Designing a nanobody against a Microvirga HipA N-terminal subdomain protein

Our target is a HipA N-terminal subdomain 1 domain-containing protein from Microvirga: MTYSLTKLAIGSYDLWLDGKIIGSVVKGGSKDAPIWIAELLVNAPKQLPSPFTRAEYEFTTLGEVRKWLGLPVDSES

Our starting nanobody, numbered sequentially along the chain, is: QVQLQESGGGLVQAGGSLRLSCAASGSVISTGRVTWYRQAPGKQREWVATMYASGIKLYASSVEGRFTLSRDNAKNTVYLQMNSLKPEDTAVYYCNLVANLRQYWGQGTQVTVSS

Predicted starting complex, target first:
């Protein structure tokens, strides 16, 4: 199982699992308290792919989402 | 199978308004993600706006402030209100729904903005 993110727009990503679109990663919240939401677009929450145990998670940064999904973090300079 | 039907396109003068509708045949709009794209002849398909399941709405910079998304869950429909239309908004507009591990596309509706 391999997650990937493809940028849809600034602050918005398509979330893929094994080549199938399953959800979104999108920036929300307010300008003073921004958040990132990882959401699954499924009707059957009892068969959710790891690490999801529910349809929606909030994070402070995109980097936290990537780490949680097991994706590479940005390369060091 | 969910089916999508776009409507509300047509010919309008610059500065005018149109409201596009994307209606689904099932009860999936409230739990899905709806994206509007547009494609002008000879150009690549362009992202316009997205209504997320969470209720977040994002717009392309070229339409922000002029276009507004809304959702009517009772009618299983997402609307795109297009104001202050410009000739460069001329395109076929498509809605895309992602729900239940699947993508659905409508056939498109033509929007033509004359100068």
């Amino acid at each position: 199982m391999t997650y990937s993110l493809t940028k849809l727009a600034i602050g918005s990503y398509d979330l893929w699992l094994d080549g199938k679109i399953i959800g979104s990663v999108v920036k929300g919240g307010s300008k003073d308290a921004p958040i990132w939401i990882a959401e699954l677009l499924v009707n059957a929450p009892k068969q959710l792919p790891s690490p999801f145990t529910r349809a929606e998670y909030e994070f402070t940064t995109l980097g936290e989402v990537r780490k949680w999904l097991g994706l590479p973090v940005d390369s060091e300079s | 199978q969910v089916q999508l039907q776009e409507s509300g396109g047509g010919l309008v003068q610059a500065g005018g308004s149109l409201r596009l509708s994307c209606a689904a045949s099932g009860s999936v709009i409230s739990t899905g993600r709806v994206t509007w794209y547009r494609q002008a002849p000879g150009k690549q398909r362009e992202w316009v706006a997205t209504m997320y399941a969470s209720g977040i709405k994002l717009y392309a910079s070229s339409v922000e402030g002029r276009f507004t998304l809304s959702r009517d869950n009772a009618k299983n429909t997402v609307y795109l209100q297009m104001n202050s239309l410009k000739p460069e908004d001329t395109a076929v507009y498509y809605c895309n729904l992602v729900a239940n591990l699947r993508q659905y596309w409508g056939q498109g509706t033509q929007v033509t903005v004359s100068s």

Every structure and every effect on binding described here is computed, and none comes from a laboratory test.

We begin in the binder's CDR2, where valine in place of Tyr52 is predicted to weaken binding. The tyrosine lies against the target's Ser24 and Val26 and hydrogen bonds to its Ser12. With valine, no reliable pose emerges. Presumably this short, branched side chain cannot cover the strand surface that the ring does.

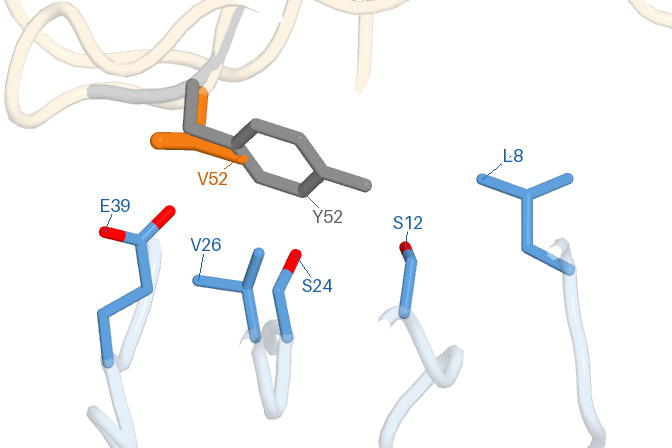
Valine in place of Tyr52, laid onto the parent's pose near target Ser12, Ser24 and Val26, with the old side chain gray, the new one orange and target residues blue. These views use one predicted model apiece and draw its polar contacts as dashes; the text goes by what most predictions agree on, which may be fewer bonds.

Predicted binding deteriorates with lysine in place of Arg33, in CDR1. The arginine forms a salt bridge with the target's Asp14, hydrogen bonds to Ser24 and rests on Leu41. Lysine keeps the charge, yet the mutant cannot be placed with confidence, which suggests that arginine's broad, flat guanidinium group matters too.

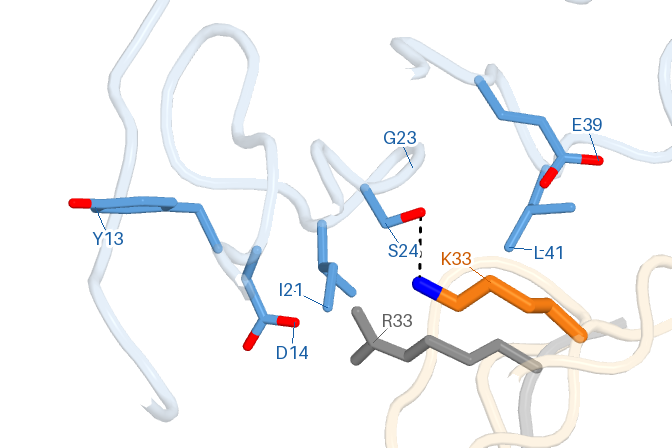
Lysine in place of Arg33, with target Asp14, Ser24 and Leu41.

The mutant with glycine in place of Ser54 shows reduced binding in the prediction. This CDR2 serine hydrogen bonds through the backbone to the target's Glu39. Glycine could do that in principle, but its pose is uncertain. Perhaps it makes the loop too flexible.

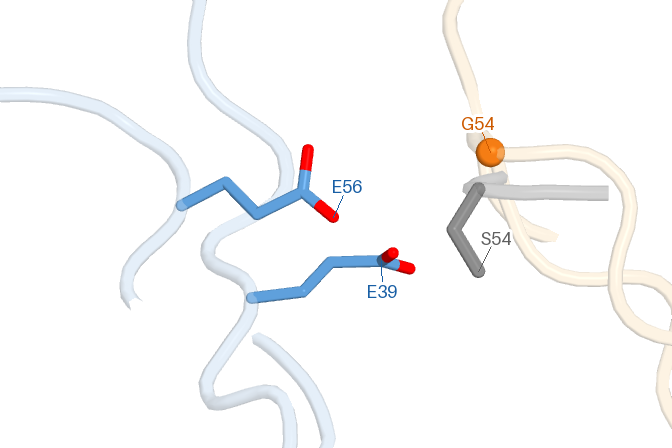
Glycine in place of Ser54, with target Glu39 and Glu56.

Next door, arginine in place of Ala53 is predicted to strengthen binding greatly. The alanine's backbone hydrogen bond to the target's Glu39 survives, and the long new side chain lies along Leu41 and hydrogen bonds to the backbone of Leu40 and Val42. Elsewhere, binder Thr31 meets target Asn43 and binder Ser54 adds a hydrogen bond to Glu39, while binder Leu101 leaves target Val42. The gain probably comes from arginine's reach, which brings hydrogen bond donors to backbone carbonyls where the target's strand turns into a loop. This mutant becomes the parent sequence.

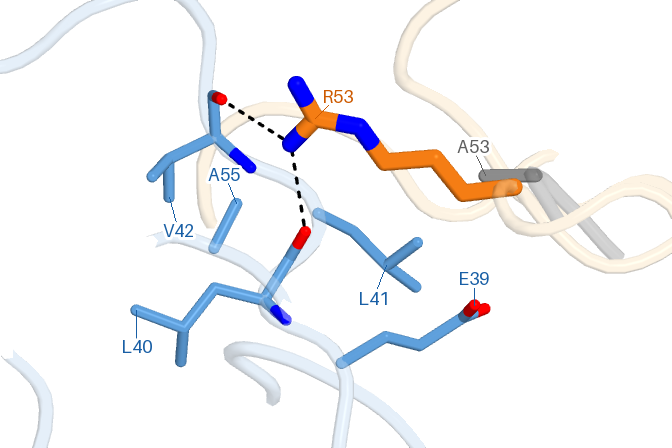
Arginine in place of Ala53, with target Glu39, Leu40, Leu41 and Val42.

Modelled binding remains comparable with isoleucine in place of Thr50, also in CDR2. Threonine only grazes the target's Leu8, and the more hydrophobic isoleucine settles against it. However, binder Leu58 loses contact with target Val26, so the changes may cancel. We keep the threonine.

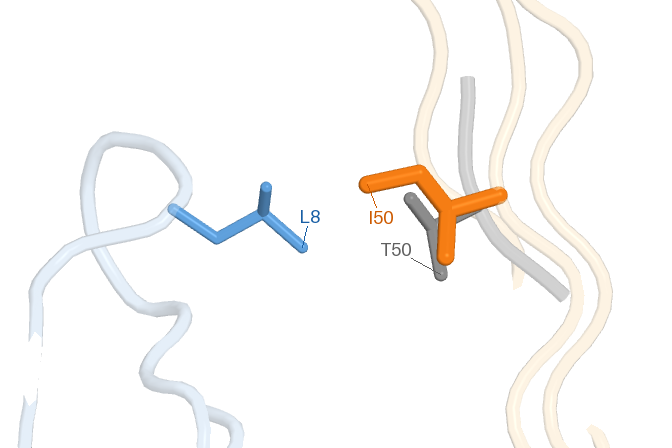
Isoleucine in place of Thr50, with target Leu8.

The mutant with leucine in place of Gly32, in CDR1, shows reduced predicted binding. Like glycine, leucine hardly reaches the target's Leu41. Binder Leu101 picks up target Lys20 and Val42, but binder Arg53 and Asn100 lose their hydrogen bonds to the backbone of target Val42 and Asn43, respectively. The added bulk seems to unsettle its neighbors without offering a useful contact of its own.

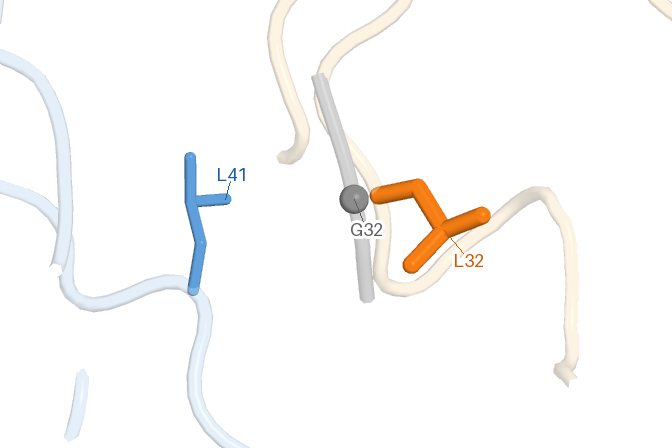
Leucine in place of Gly32, with target Leu41.

Isoleucine in place of Tyr52 is expected to weaken binding sharply. Where the tyrosine engages the target's Ser12, Ser24 and Val26, isoleucine yields no dependable pose. It is larger than valine but branches just as close to the backbone, and is apparently no substitute for a ring either.

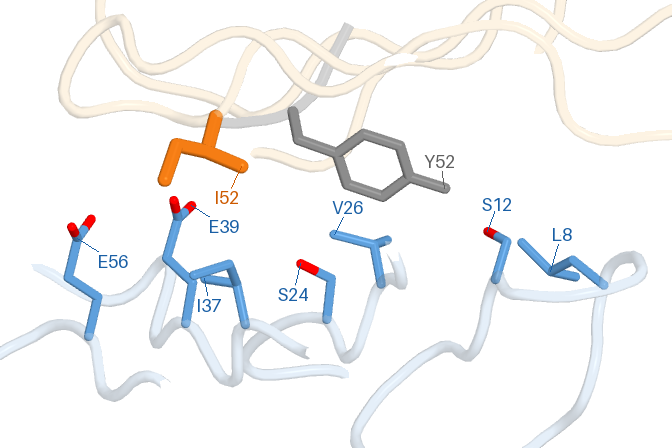
Isoleucine in place of Tyr52, with target Ser12, Ser24, Val26 and their neighbors.

Computed binding also deteriorates greatly with leucine in place of Tyr52. This time the binder shifts, and leucine lands on the target's Ile37 and Glu39, away from the tyrosine's partners. The binder's framework Tyr37 gains contacts with target Leu8, Ala9 and Ser12, but binder Thr31, Trp47 and Ser54 all lose interactions. Hydrophobicity alone, it appears, does not hold the original arrangement.

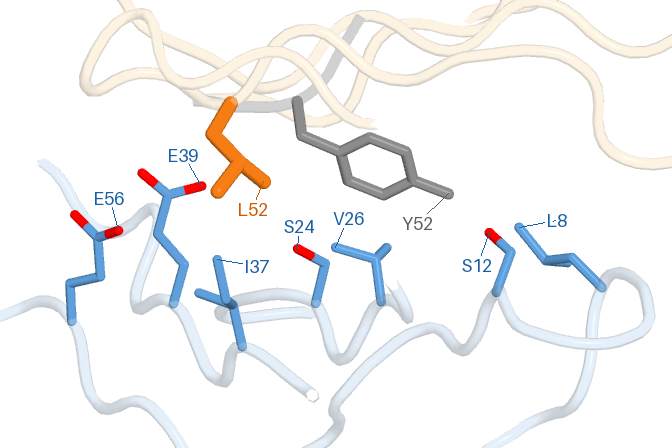
Leucine in place of Tyr52, with target Ser12, Ser24, Val26, Ile37 and Glu39.

The mutant with valine in place of Arg33 and leucine in place of Ala99 shows greatly reduced binding in the model, and no trustworthy pose. Valine cannot form the arginine's salt bridge with the target's Asp14, whereas the CDR3 alanine only brushes the target's Leu41. The lost salt bridge is a natural suspect, but we cannot separate the two edits.

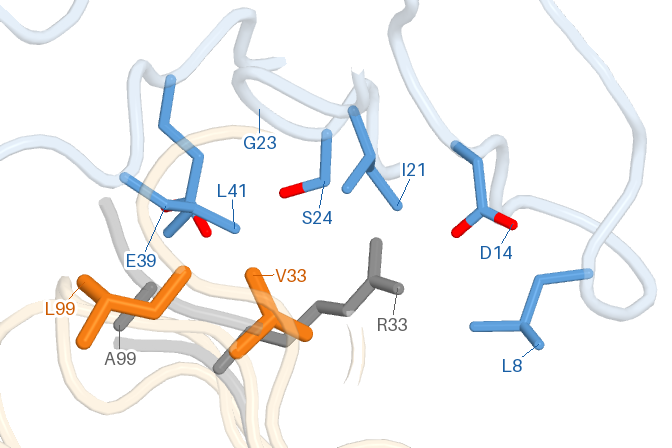
Valine in place of Arg33 and leucine in place of Ala99, laid onto the parent's pose near target Asp14 and Leu41.

Phenylalanine in place of Tyr52 is predicted to strengthen binding. Without the hydroxyl, the hydrogen bond to the target's Ser12 disappears, but the ring still covers Ser24 and Val26 and now packs against Leu8, Ser12 and Glu39 as well. Set beside valine, isoleucine and leucine, this suggests that the site rewards a flat aromatic ring and can do without the hydroxyl. Phe52 joins Arg53 in the parent sequence.

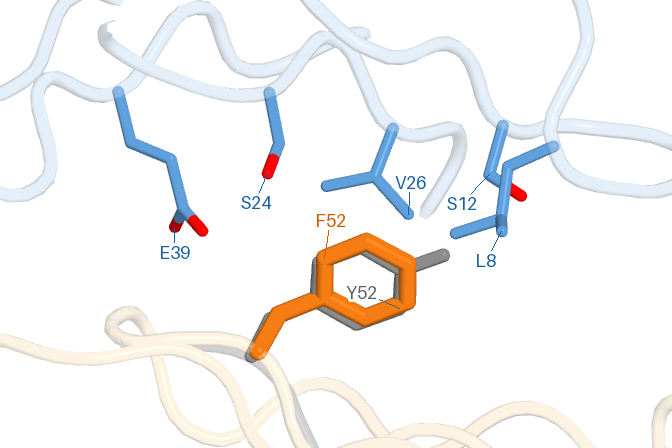
Phenylalanine in place of Tyr52, with target Leu8, Ser12, Ser24, Val26 and Glu39.

In CDR3, predicted binding remains comparable with aspartate in place of Asn100. Both residues form a backbone-to-backbone hydrogen bond with the target's Leu41 and bond to the backbone of Asn43, and aspartate adds some packing against Val42 and Asn43. Their similar shapes probably explain the tolerance. The parent sequence keeps asparagine.

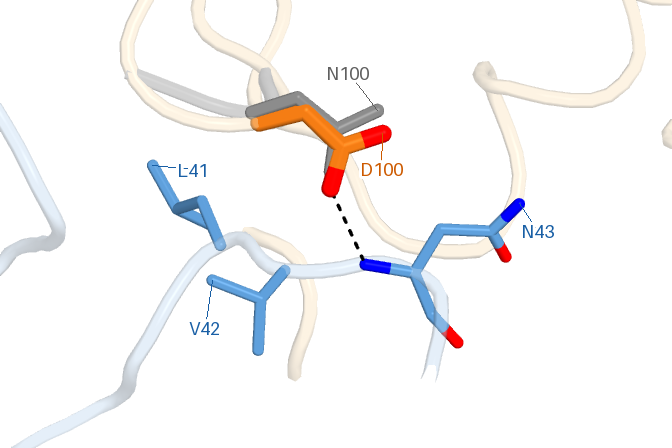
Aspartate in place of Asn100, with target Leu41, Val42 and Asn43.

The mutant with threonine in place of Ser27 and isoleucine in place of Asn100 shows much reduced modelled binding. In CDR1, the serine's faint touch on the target's Asn43 is gone. Isoleucine leans on target Ile22 and Leu41 but gives up the asparagine's hydrogen bonds. Binder Arg53 gains a salt bridge with target Glu56 while losing its bond to Val42, and binder Leu101 gains a backbone bond with target Ile21. Loosening the hold on the target's loop may be the cost, though neither edit is tested alone.

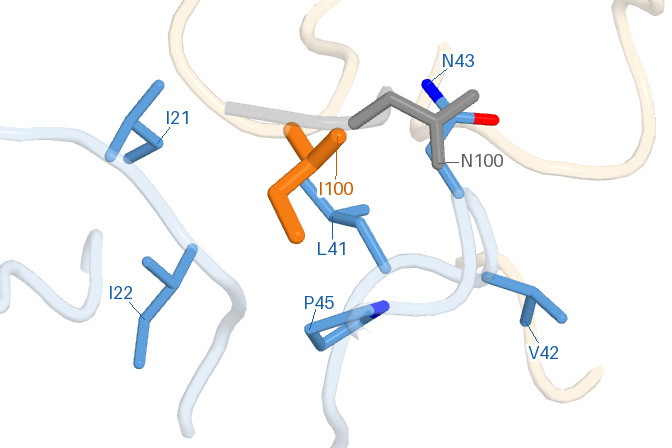
Isoleucine in place of Asn100, with target Ile22, Leu41, Val42 and Asn43.

Lysine in place of Arg33, now in the parent sequence carrying Phe52 and Arg53, is predicted to weaken binding greatly. Here we have a pose to inspect. Lysine preserves the salt bridge with the target's Asp14 and the contact with Leu41, but the hydrogen bond to Ser24 goes, and binder Phe52 loses target Leu8 and Glu39. Arginine therefore seems to do more than supply charge, perhaps also helping to seat the nearby ring.

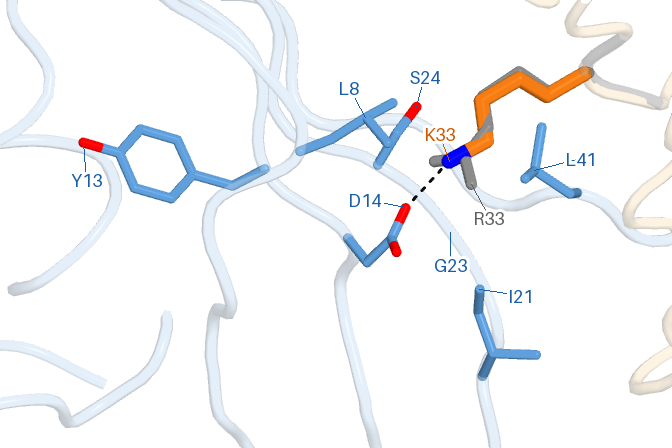
Lysine in place of Arg33, with target Leu8, Asp14, Ser24 and Leu41.

Expected binding deteriorates sharply with isoleucine in place of Arg53. The backbone bond to the target's Glu39 and the packing on Leu41 remain, but this side chain has no donors for the backbone of Leu40 and Val42. Binder Arg33 also loses target Leu41, and binder Asn100 loses its bonds to Leu41 and Asn43. As with alanine, what seems to be missing is the polar tip that secures the target's loop.

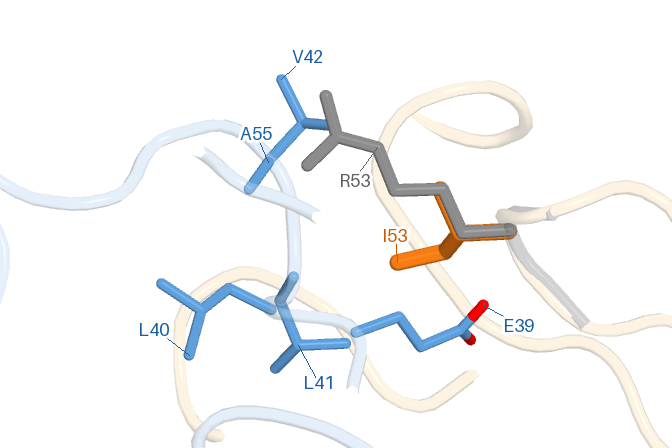
Isoleucine in place of Arg53, with target Glu39, Leu40, Leu41 and Val42.

The mutant with leucine in place of Phe52 and tyrosine in place of Arg53 shows far lower predicted binding and cannot be posed reliably. It gives up both the ring over the target's Ser24 and Val26 and the guanidinium that reaches Leu40 and Val42. Leucine has already fared poorly at binder position 52, so we learn little about the tyrosine itself.

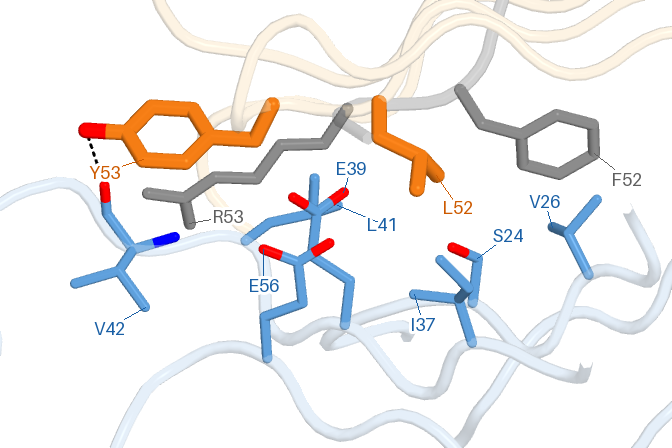
Leucine in place of Phe52 and tyrosine in place of Arg53, with target Ser24, Val26, Glu39, Leu41 and Val42.

Alanine in place of Ser54, together with glycine in place of Leu101, is predicted to strengthen binding. Alanine keeps the backbone bond to the target's Glu39 but drops the serine's side-chain bond to it and its contact with Ile37. In CDR3, glycine gives up the leucine's packing on target Ile22 and only skims Lys20 and Ile21. Binder Thr31 also stops packing against target Asn43. These losses do not explain the improvement, and we cannot credit either edit alone. Both enter the parent sequence.

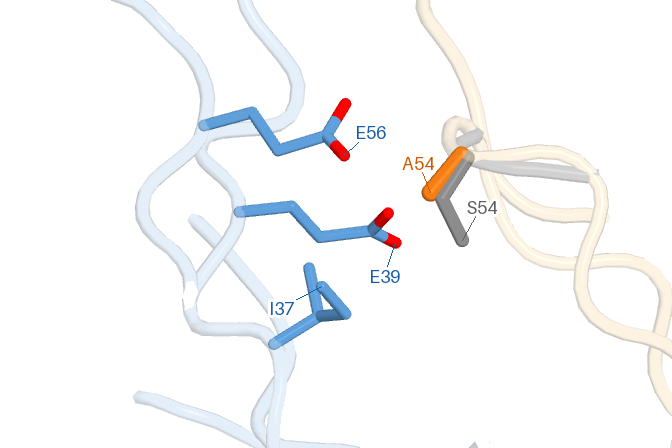
Alanine in place of Ser54, with target Ile37, Glu39 and Glu56.

Computed binding deteriorates greatly with serine in place of Arg53 and histidine in place of Asn100, and no convincing pose remains. Both original residues hydrogen bond to the backbone of the target's stretch from Leu40 to Asn43. Serine is probably too short to take over from arginine, and histidine may fit poorly, but their shares of the loss are unknown.

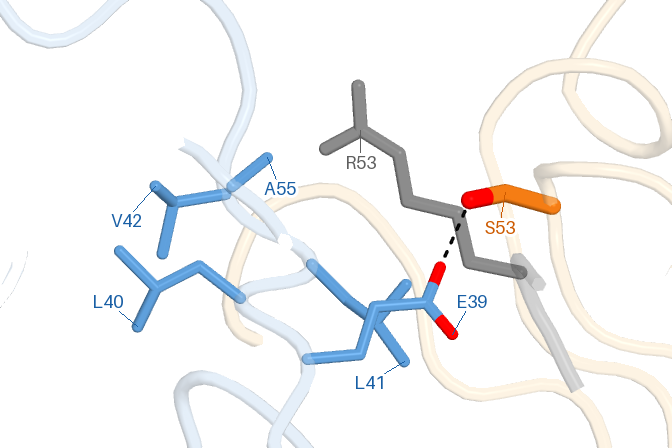
Serine in place of Arg53, with target Glu39, Leu40, Leu41 and Val42.

The best design, then, carries Phe52, Arg53, Ala54 and Gly101. It has a confidently modelled interface and is predicted to bind far better than the starting nanobody. Its sequence is: QVQLQESGGGLVQAGGSLRLSCAASGSVISTGRVTWYRQAPGKQREWVATMFRAGIKLYASSVEGRFTLSRDNAKNTVYLQMNSLKPEDTAVYYCNLVANGRQYWGQGTQVTVSS

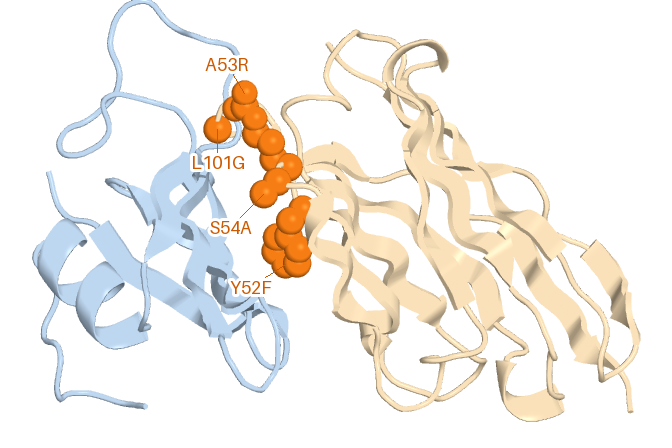
The final complex, with the target pale blue, the binder pale orange and the side chains that differ from the start as orange spheres.

So what does this target want from a binder? On its strands, the predictions favor arginine at binder position 33, joining target Asp14 and Ser24, and an aromatic ring at position 52, best as phenylalanine, spread over target Leu8, Ser12, Ser24, Val26 and Glu39. Along the target's stretch from Glu39 to Asn43, they favor partners for the backbone: arginine at binder position 53, and asparagine or aspartate at 100. Binder position 54 bonds to Glu39 through the backbone and accepts serine or, alongside Gly101, alanine. Around this core, the binder's Trp47, Ile56, Leu58 and Val98 supply hydrophobic packing, while its Thr31 hydrogen bonds to target Asn43 and its Gln103 rests on target Ile21.

The predictions argue against lysine at binder position 33, branched aliphatic side chains at 52, isoleucine at 53, glycine at 54 and leucine at 32. Above all, they discourage trading hydrogen bonds to the target's loop for extra hydrophobic bulk.